# Design review: a minibinder against SdhE

The target is the FAD assembly factor SdhE from Gammaproteobacteria.

Target sequence: MWINYIILLMSELLNKAKFKARRGLNELDKIFVPFVERHFKNLSEQEISELFRLFEIDDVILADIIIYRKTEYPEELKGIFIKLFEFYSEI

Starting binder sequence: MSEEEIEREAREIARLIKEEIEKNPDLPPPPNPVDVLNEEGFLAAMKAMRNEEIYKRAKKLLKKVGDGGRRIALIYIIVAAAKLLLEELEQ

Modelled complex:
């Protein structure tokens, strides 16, 4: 019963990440949606925490960092941005 | 409180949660989840487990990190506990 409860909490974190990944900007969605679906469960606690903080960044700023490469990522989120860039380079 | 300190305490709390679930077949049922990143809901669940060490450590950590660190601390605890429990089930 409690095992299922803890697993449910983790599953709800994944669902929140999936929801946050859908920004409504097609170029970001093409990166965030498959990144979360393929990599979320393999992220460390710190990387998951950083991912949710990344999702709090405005779409215009995220596009400038990730797509247009004209703004540097916040250093405190370096771990998740490195993994995201590795993923983006493969797709 | 540094992110390293949060991570260390959250992992210890997660370990205690895993051990309590495994060793105590008579645990009262968990409450229905309200929101996975809700501090009050999480603390109510820890209180329902009736393990004073888990509850007090979780409450102390969430109070010590303040408003800005509570989401981080919750993510660390939940993810660490889920990973520990899933490792046991998969092996």

Every structure and binding outcome here is a computed prediction, and none has been measured.

## 1. Pro28 to Met and Pro30 to Met

Mutating the binder's Pro28 and Pro30 to Met brings a large predicted loss in target engagement. Both sit in the loop after the first helix, where Pro28 makes a backbone hydrogen bond to target Trp2 and Pro30 rests against target Met1, Trp2 and Tyr5. The variant cannot be placed reliably on the target. Proline stiffens a backbone and fits well against aromatic rings, so the loop may lose both shape and fit. The starting design remains the running best.

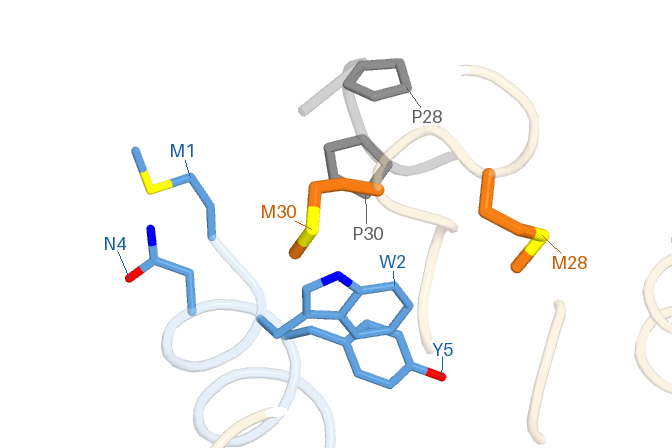
Binder Pro28 and Pro30 to Met near target Met1, Trp2, Asn4 and Tyr5, with old side chains in gray, new ones in orange and target residues in blue. Here and below, any dashes link polar atoms that lie close in one sampled model; the discussion ignores those that don't recur across predictions.

## 2. Val34 to Lys

Introduced into the binder, Val34 to Lys severely compromises predicted affinity. Neither side chain holds a consistent target contact from this spot in the second helix. Nearby, binder Pro30 loses target Met1 and binder Val36 loses target Lys16, while binder Pro33 and Leu89 gain target Leu9 and Ile3, respectively. These shifts do not clearly explain so large a drop. The mutation is set aside.

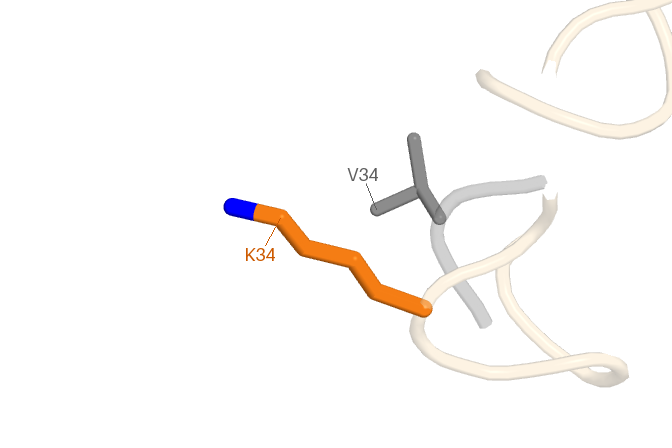
Binder Val34 to Lys, with no target residue close enough to be drawn.

## 3. Glu3 to Leu and Ile78 to Asn

With Glu3 to Leu and Ile78 to Asn in place, the binder is predicted to bind better. In the first helix, Glu3 forms a salt bridge with target Arg53 but lies near the like-charged target Glu50. Leu3 gives up both interactions and leans on target Glu76. In the fifth helix, Ile78 lies against target Leu9 and Leu13, whereas Asn78 only grazes target Tyr5 and Leu9.

The pose shifts, and the backbone hydrogen bond to target Trp2 passes from binder Pro28 to Leu27. Relief of repulsion may help, although binder Glu7 now approaches target Glu50, and neither mutation is tested alone. The pair becomes the running best.

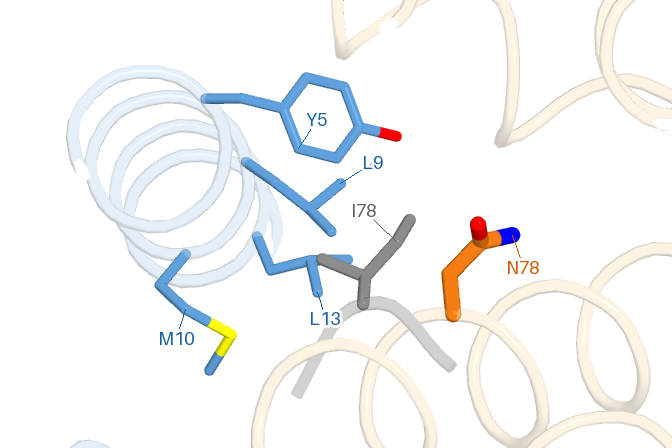
Binder Ile78 to Asn beside target Tyr5, Leu9, Met10 and Leu13.

## 4. Leu27 to Met

For the Leu27 to Met variant, the predicted strength of binding holds about steady. This binder loop residue hydrogen-bonds to target Trp2 through the backbone both before and after, which probably explains why a similar hydrophobic side chain is tolerated. The running best keeps Leu27.

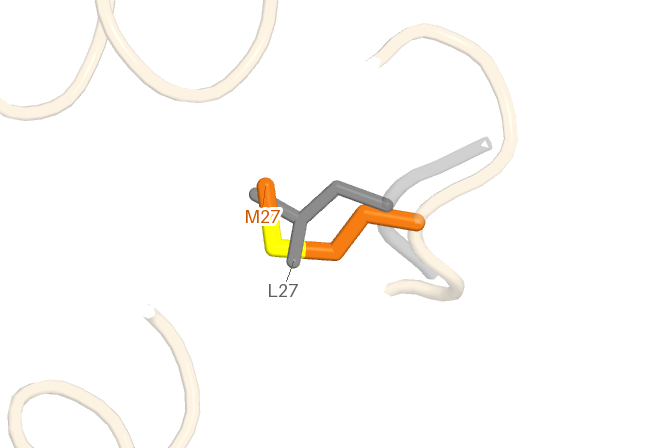
Binder Leu27 to Met, with no target residue near enough to appear.

## 5. Ile72 to Tyr and Leu85 to Ile

Ile72 to Tyr with Leu85 to Ile leaves predicted engagement essentially unchanged. Both are in the binder's fifth helix. Ile72 contacts target Ser49, Phe52 and Arg53, and Tyr72 exchanges Phe52 for Glu50. Ile85 keeps the contact Leu85 has with target Trp2 and adds target Ile6. Elsewhere, binder Glu7 gains a hydrogen bond to target Gln46, while binder Ile75 loses target Leu13. Gains and losses may roughly cancel, and neither mutation is kept.

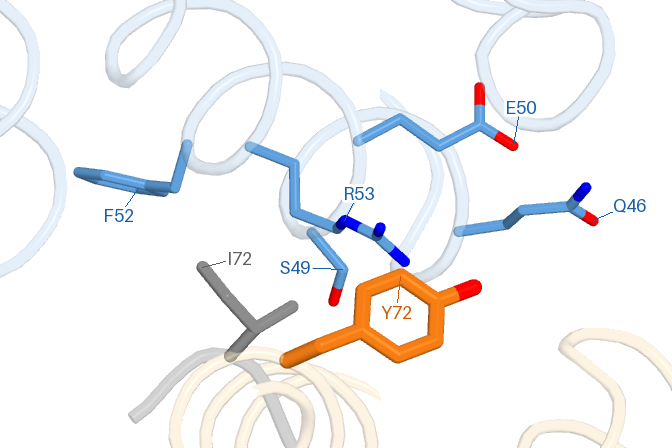
Binder Ile72 to Tyr among target Gln46, Ser49, Glu50, Phe52 and Arg53.

## 6. Pro29 to Trp and Ala80 to Asn

Introduced together, Pro29 to Trp and Ala80 to Asn greatly reduce predicted affinity. The binder's loop residue Pro29 nestles against target Met1, Trp2 and Tyr5, and Ala80 in the fifth helix meets target Glu45. The variant has no dependable binding pose. Either larger side chain could crowd a close fit, and asparagine also suits a helix less well than alanine. Both are discarded.

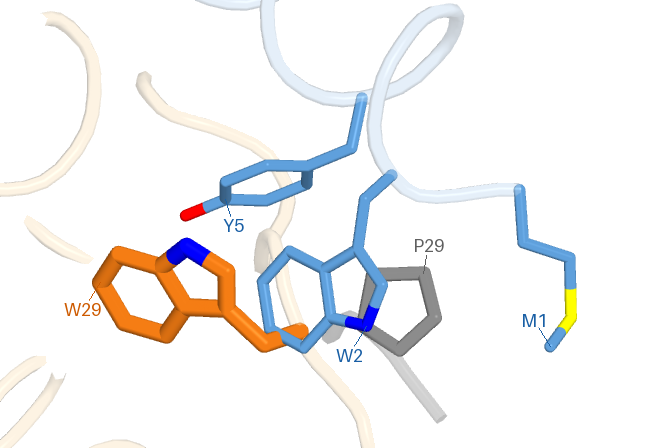
Binder Pro29 to Trp, laid onto the earlier design's pose, with target Met1, Trp2 and Tyr5.

## 7. Leu86 to Gln

With Leu86 to Gln, the binder is expected to bind far less well. Late in the fifth helix, both side chains only brush target Ile6, and the variant even adds contacts from binder Val36 to target Tyr5 and binder Asn78 to target Leu9. The contacts therefore do not explain the result. A polar group may be poorly suited to this hydrophobic edge, or leucine may support the binder's own fold. Leu86 stays.

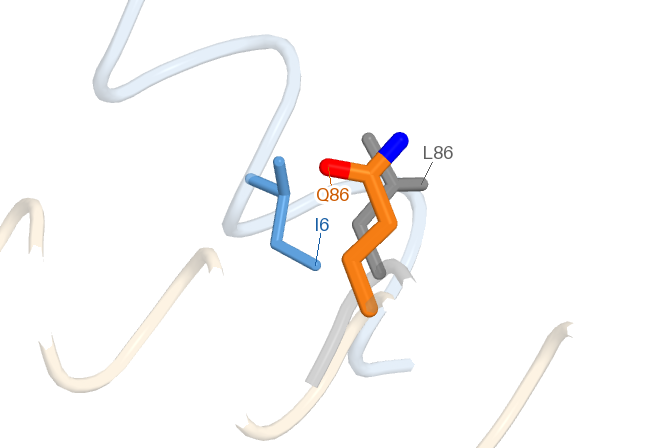
Binder Leu86 to Gln next to target Ile6.

## 8. Pro28 to Gln and Lys83 to Val

For the variant with Pro28 to Gln and Lys83 to Val, modelled binding strength falls sharply. Binder Pro28 now lies only lightly against target Met1 and Trp2. Lys83 reaches from the fifth helix to a target loop, hydrogen-bonding to the Leu43 backbone and touching Ser44. No trustworthy pose emerges for the variant. A valine side chain cannot make that bond, and glutamine may loosen the binder's loop, so either could be responsible. The running best is unchanged.

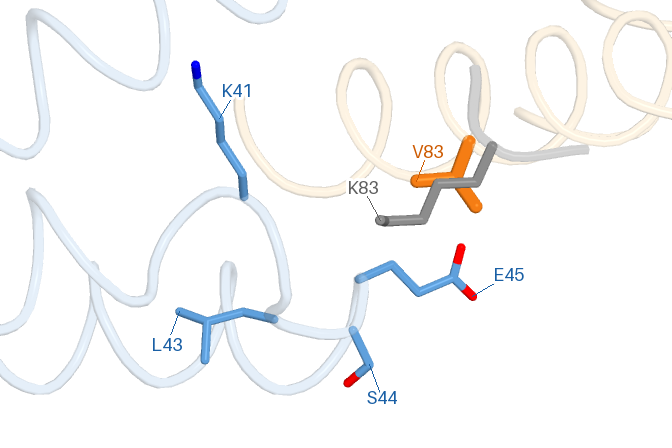
Binder Lys83 to Val with target Lys41, Leu43, Ser44 and Glu45.

## 9. Val34 to Lys and Val79 to Ala

Val34 to Lys with Val79 to Ala improves predicted engagement. In the current pose, binder Val34 touches target Glu12, as does Lys34. The charges are complementary, though no salt bridge appears. In the fifth helix, Ala79 keeps the contacts Val79 has with target Glu45 and Ile48 but releases target Met10, which binder Ala82 picks up. Binder Ile72 gains target Glu56, and binder Asn78 settles against target Leu9.

The smaller residue may let the helix seat better. Lys34 alone fares badly in round 2, but in a different background and pose, so the credit cannot be divided. Both mutations enter the running best.

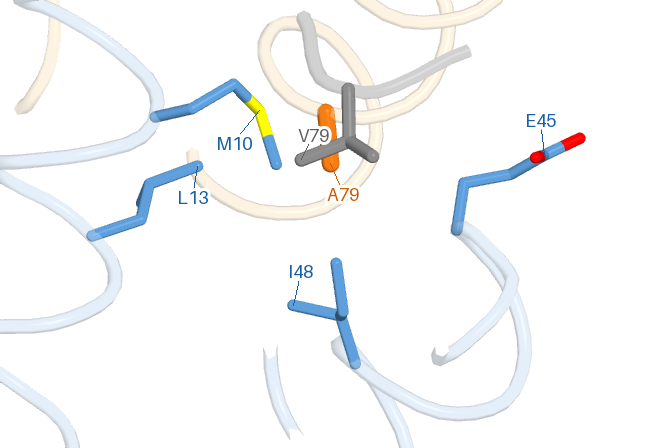
Binder Val79 to Ala near target Met10, Leu13, Glu45 and Ile48.

## 10. Ile21 to Gly

Introduced into the binder, Ile21 to Gly cuts predicted affinity heavily. Ile21 extends from the first helix to target Trp2, which glycine scarcely reaches, and binder Pro29 also loses target Met1. The likely cost is lost hydrophobic cover for the tryptophan ring, perhaps compounded by glycine weakening the helix. Ile21 is retained.

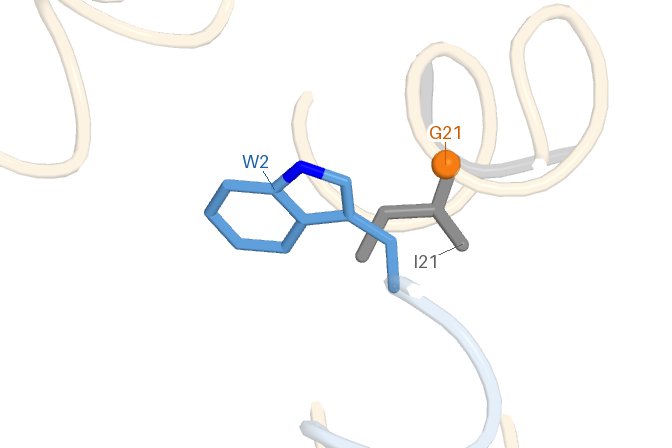
Binder Ile21 to Gly beside target Trp2, with the old binder laid onto the new pose.

## 11. Leu27 to Tyr and Asn78 to Ser

With Leu27 to Tyr and Asn78 to Ser, the binder is predicted to bind much worse. Tyr27 preserves the backbone hydrogen bond to target Trp2 but loses the packing Leu27 now has against it. Ser78 touches target Leu9, as Asn78 does. Despite some new contacts elsewhere, binder Ile72 loses target Phe52 and Glu56, and binder Ile75 loses target Leu13. This suggests a less well seated fifth helix, though either mutation could cause it. Neither is carried forward.

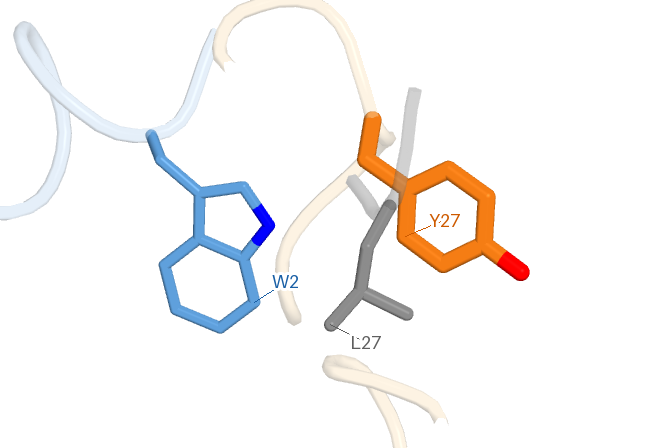
Binder Leu27 to Tyr next to target Trp2.

## 12. Leu3 to His and Ala80 to Asn

For the variant with Leu3 to His and Ala80 to Asn, computed binding strength shrinks greatly. Binder Leu3 now lies against target Arg53 and Glu76, and His3 keeps both while adding a hydrogen bond to Arg53. Binder Asn80 still meets target Glu45, and binder Ile72 loses target Glu56. The contacts offer little explanation. Asn80 is shared with round 6, which makes it a suspect without isolating it. The pair is dropped.

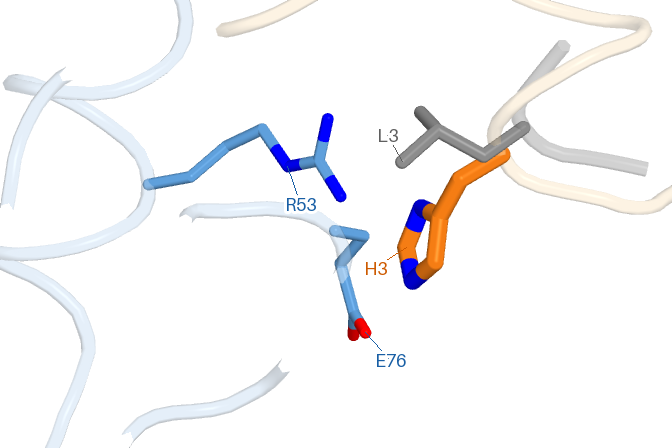
Binder Leu3 to His with target Arg53 and Glu76.

## 13. Glu7 to Arg and Pro33 to Val

Glu7 to Arg with Pro33 to Val produces a large loss in predicted engagement. In the binder's first helix, Arg7 trades Glu7's hydrogen bond to target Gln46 for packing there and a salt bridge with target Glu50. In the second helix, Val33 touches target Tyr5, Leu8 and Leu9, just as Pro33 does. However, binder Pro29 loses target Trp2 and Tyr5, and binder Ile72 again loses target Glu56. Pro33 may help position the preceding loop, but its effect is not separated from that of Arg7. The running best stands.

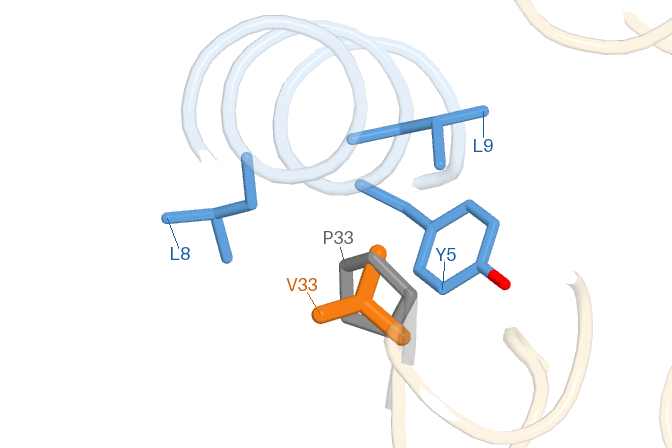
Binder Pro33 to Val against target Tyr5, Leu8 and Leu9.

## 14. Ala82 to Phe and Lys83 to Arg

Introduced into the fifth helix, Ala82 to Phe and Lys83 to Arg leave predicted affinity much weaker. Binder Phe82 keeps target Met10 and adds target Ile6. Binder Arg83 retains the hydrogen bond to the target's Leu43 backbone and the contact with Ser44, but loses Glu45. With so much preserved, the cause is unclear, although the added bulk may hinder close seating of the helix. Neither mutation is kept.

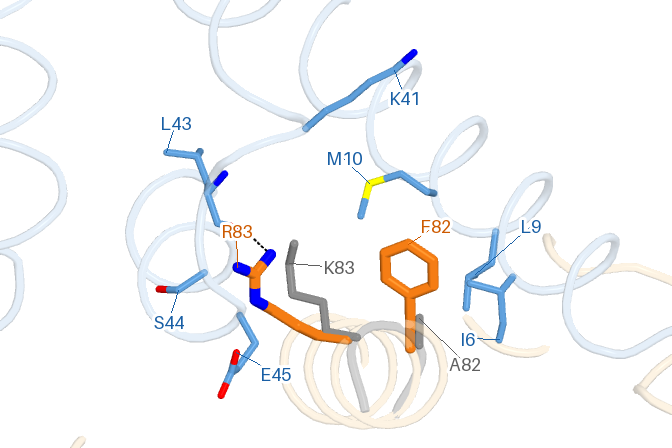
Binder Ala82 to Phe and Lys83 to Arg with target Ile6, Leu9, Met10, Lys41, Leu43, Ser44 and Glu45.

## 15. Pro29 to Tyr

With Pro29 to Tyr, the binder is expected to bind worse. Tyrosine touches the same target residues as proline, namely Met1, Trp2 and Tyr5. Farther away, binder Glu7 gains a salt bridge with target Arg53, and binder Ile72 loses target Glu56. Proline's value may lie in shaping the loop, a reading that also fits round 6. Pro29 stays.

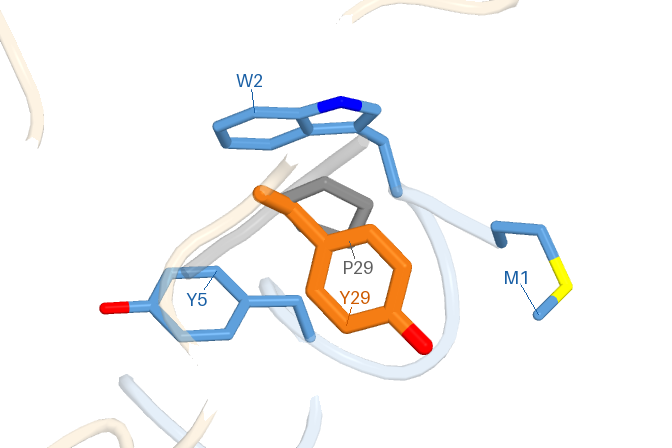
Binder Pro29 to Tyr beside target Met1, Trp2 and Tyr5.

## 16. Arg71 to Glu

For the Arg71 to Glu variant, the predicted strength of binding grows. In the binder's fifth helix, Arg71 forms a salt bridge with target Glu56 but sits near the positive target Lys20. Glu71 lies against target Lys16 and forms salt bridges with both Lys16 and Lys20. Pairing with the lysines appears to outweigh its new proximity to the like-charged Glu56 and the lost contact between binder Lys83 and target Glu45. This variant becomes the running best.

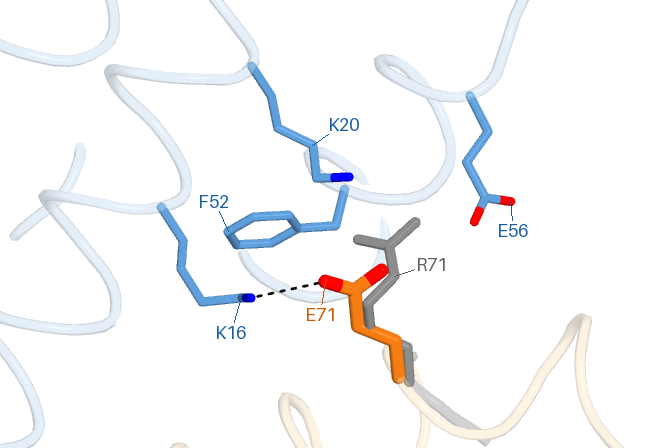
Binder Arg71 to Glu among target Lys16, Lys20, Phe52 and Glu56.

## 17. Leu27 to Ile and Asn51 to Gly

Leu27 to Ile with Asn51 to Gly makes little difference to predicted engagement. Binder Ile27 loses the packing against target Trp2 but keeps the backbone hydrogen bond, so that packing seems dispensable. Position 51, in another binder loop, has no lasting target contact as either residue. Neither mutation is adopted.

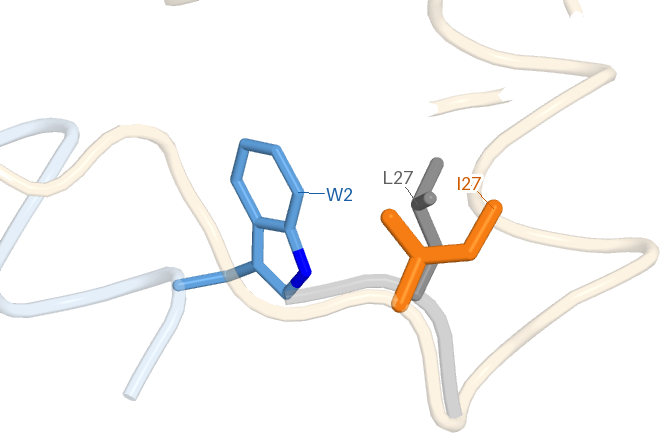
Binder Leu27 to Ile near target Trp2.

## The resulting design

The overall best is the design from round 16, carrying Glu3 to Leu, Val34 to Lys, Arg71 to Glu, Ile78 to Asn and Val79 to Ala. It is predicted to bind far better than the start, with a confidently modelled interface.

Final binder sequence: MSLEEIEREAREIARLIKEEIEKNPDLPPPPNPKDVLNEEGFLAAMKAMRNEEIYKRAKKLLKKVGDGGREIALIYINAAAAKLLLEELEQ

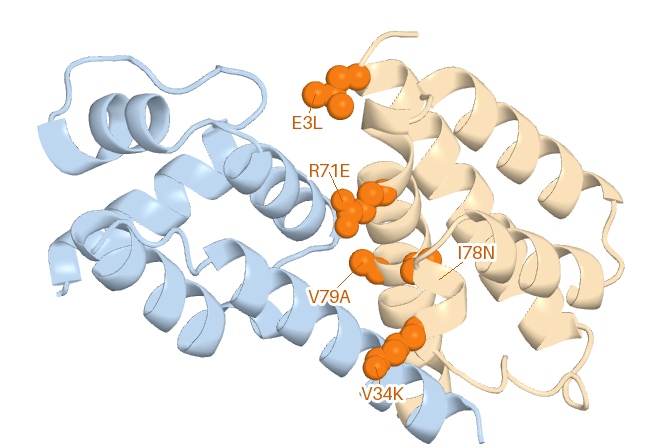
The whole final complex, with the target in pale blue, the binder in pale orange and side chains that differ from the start as orange spheres.

## What the target wants from a binder

The predictions favor hydrophobic cover along the target's N-terminal stretch. Binder Ile21 lies against target Trp2, and binder Pro29, Pro30 and Pro33 follow target Trp2, Tyr5, Leu8 and Leu9. Binder position 27 supplies a backbone hydrogen bond and tolerates Leu, Met or Ile. Binder Leu85, Leu86 and Leu89 cover target Ile6 and Ile3.

Along the binder's fifth helix, the favored arrangement has Ile72 and Ile75 against target Phe52, Tyr76 hydrogen-bonded to target Gln46, and Lys83 reaching the target's Leu43 backbone. Alanines at binder positions 79, 80 and 82 face target Glu45, Ile48 and Met10. An acidic residue at binder position 71, facing target Lys16 and Lys20, is the one gain traced to a single mutation. Leu3, Lys34, Asn78 and Ala79 are supported only in the pairs that introduce them.

The predictions argue against stripping the side chain from binder Ile21, turning Leu86 into Gln, or putting an aromatic ring at position 29. Replacing the neighboring prolines, changing Lys83 or enlarging Ala80 or Ala82 also looks risky, though that evidence comes from paired mutations. An added hydrogen bond or salt bridge does not by itself ensure a predicted gain, so it is best judged alongside the fit of the loop and fifth helix.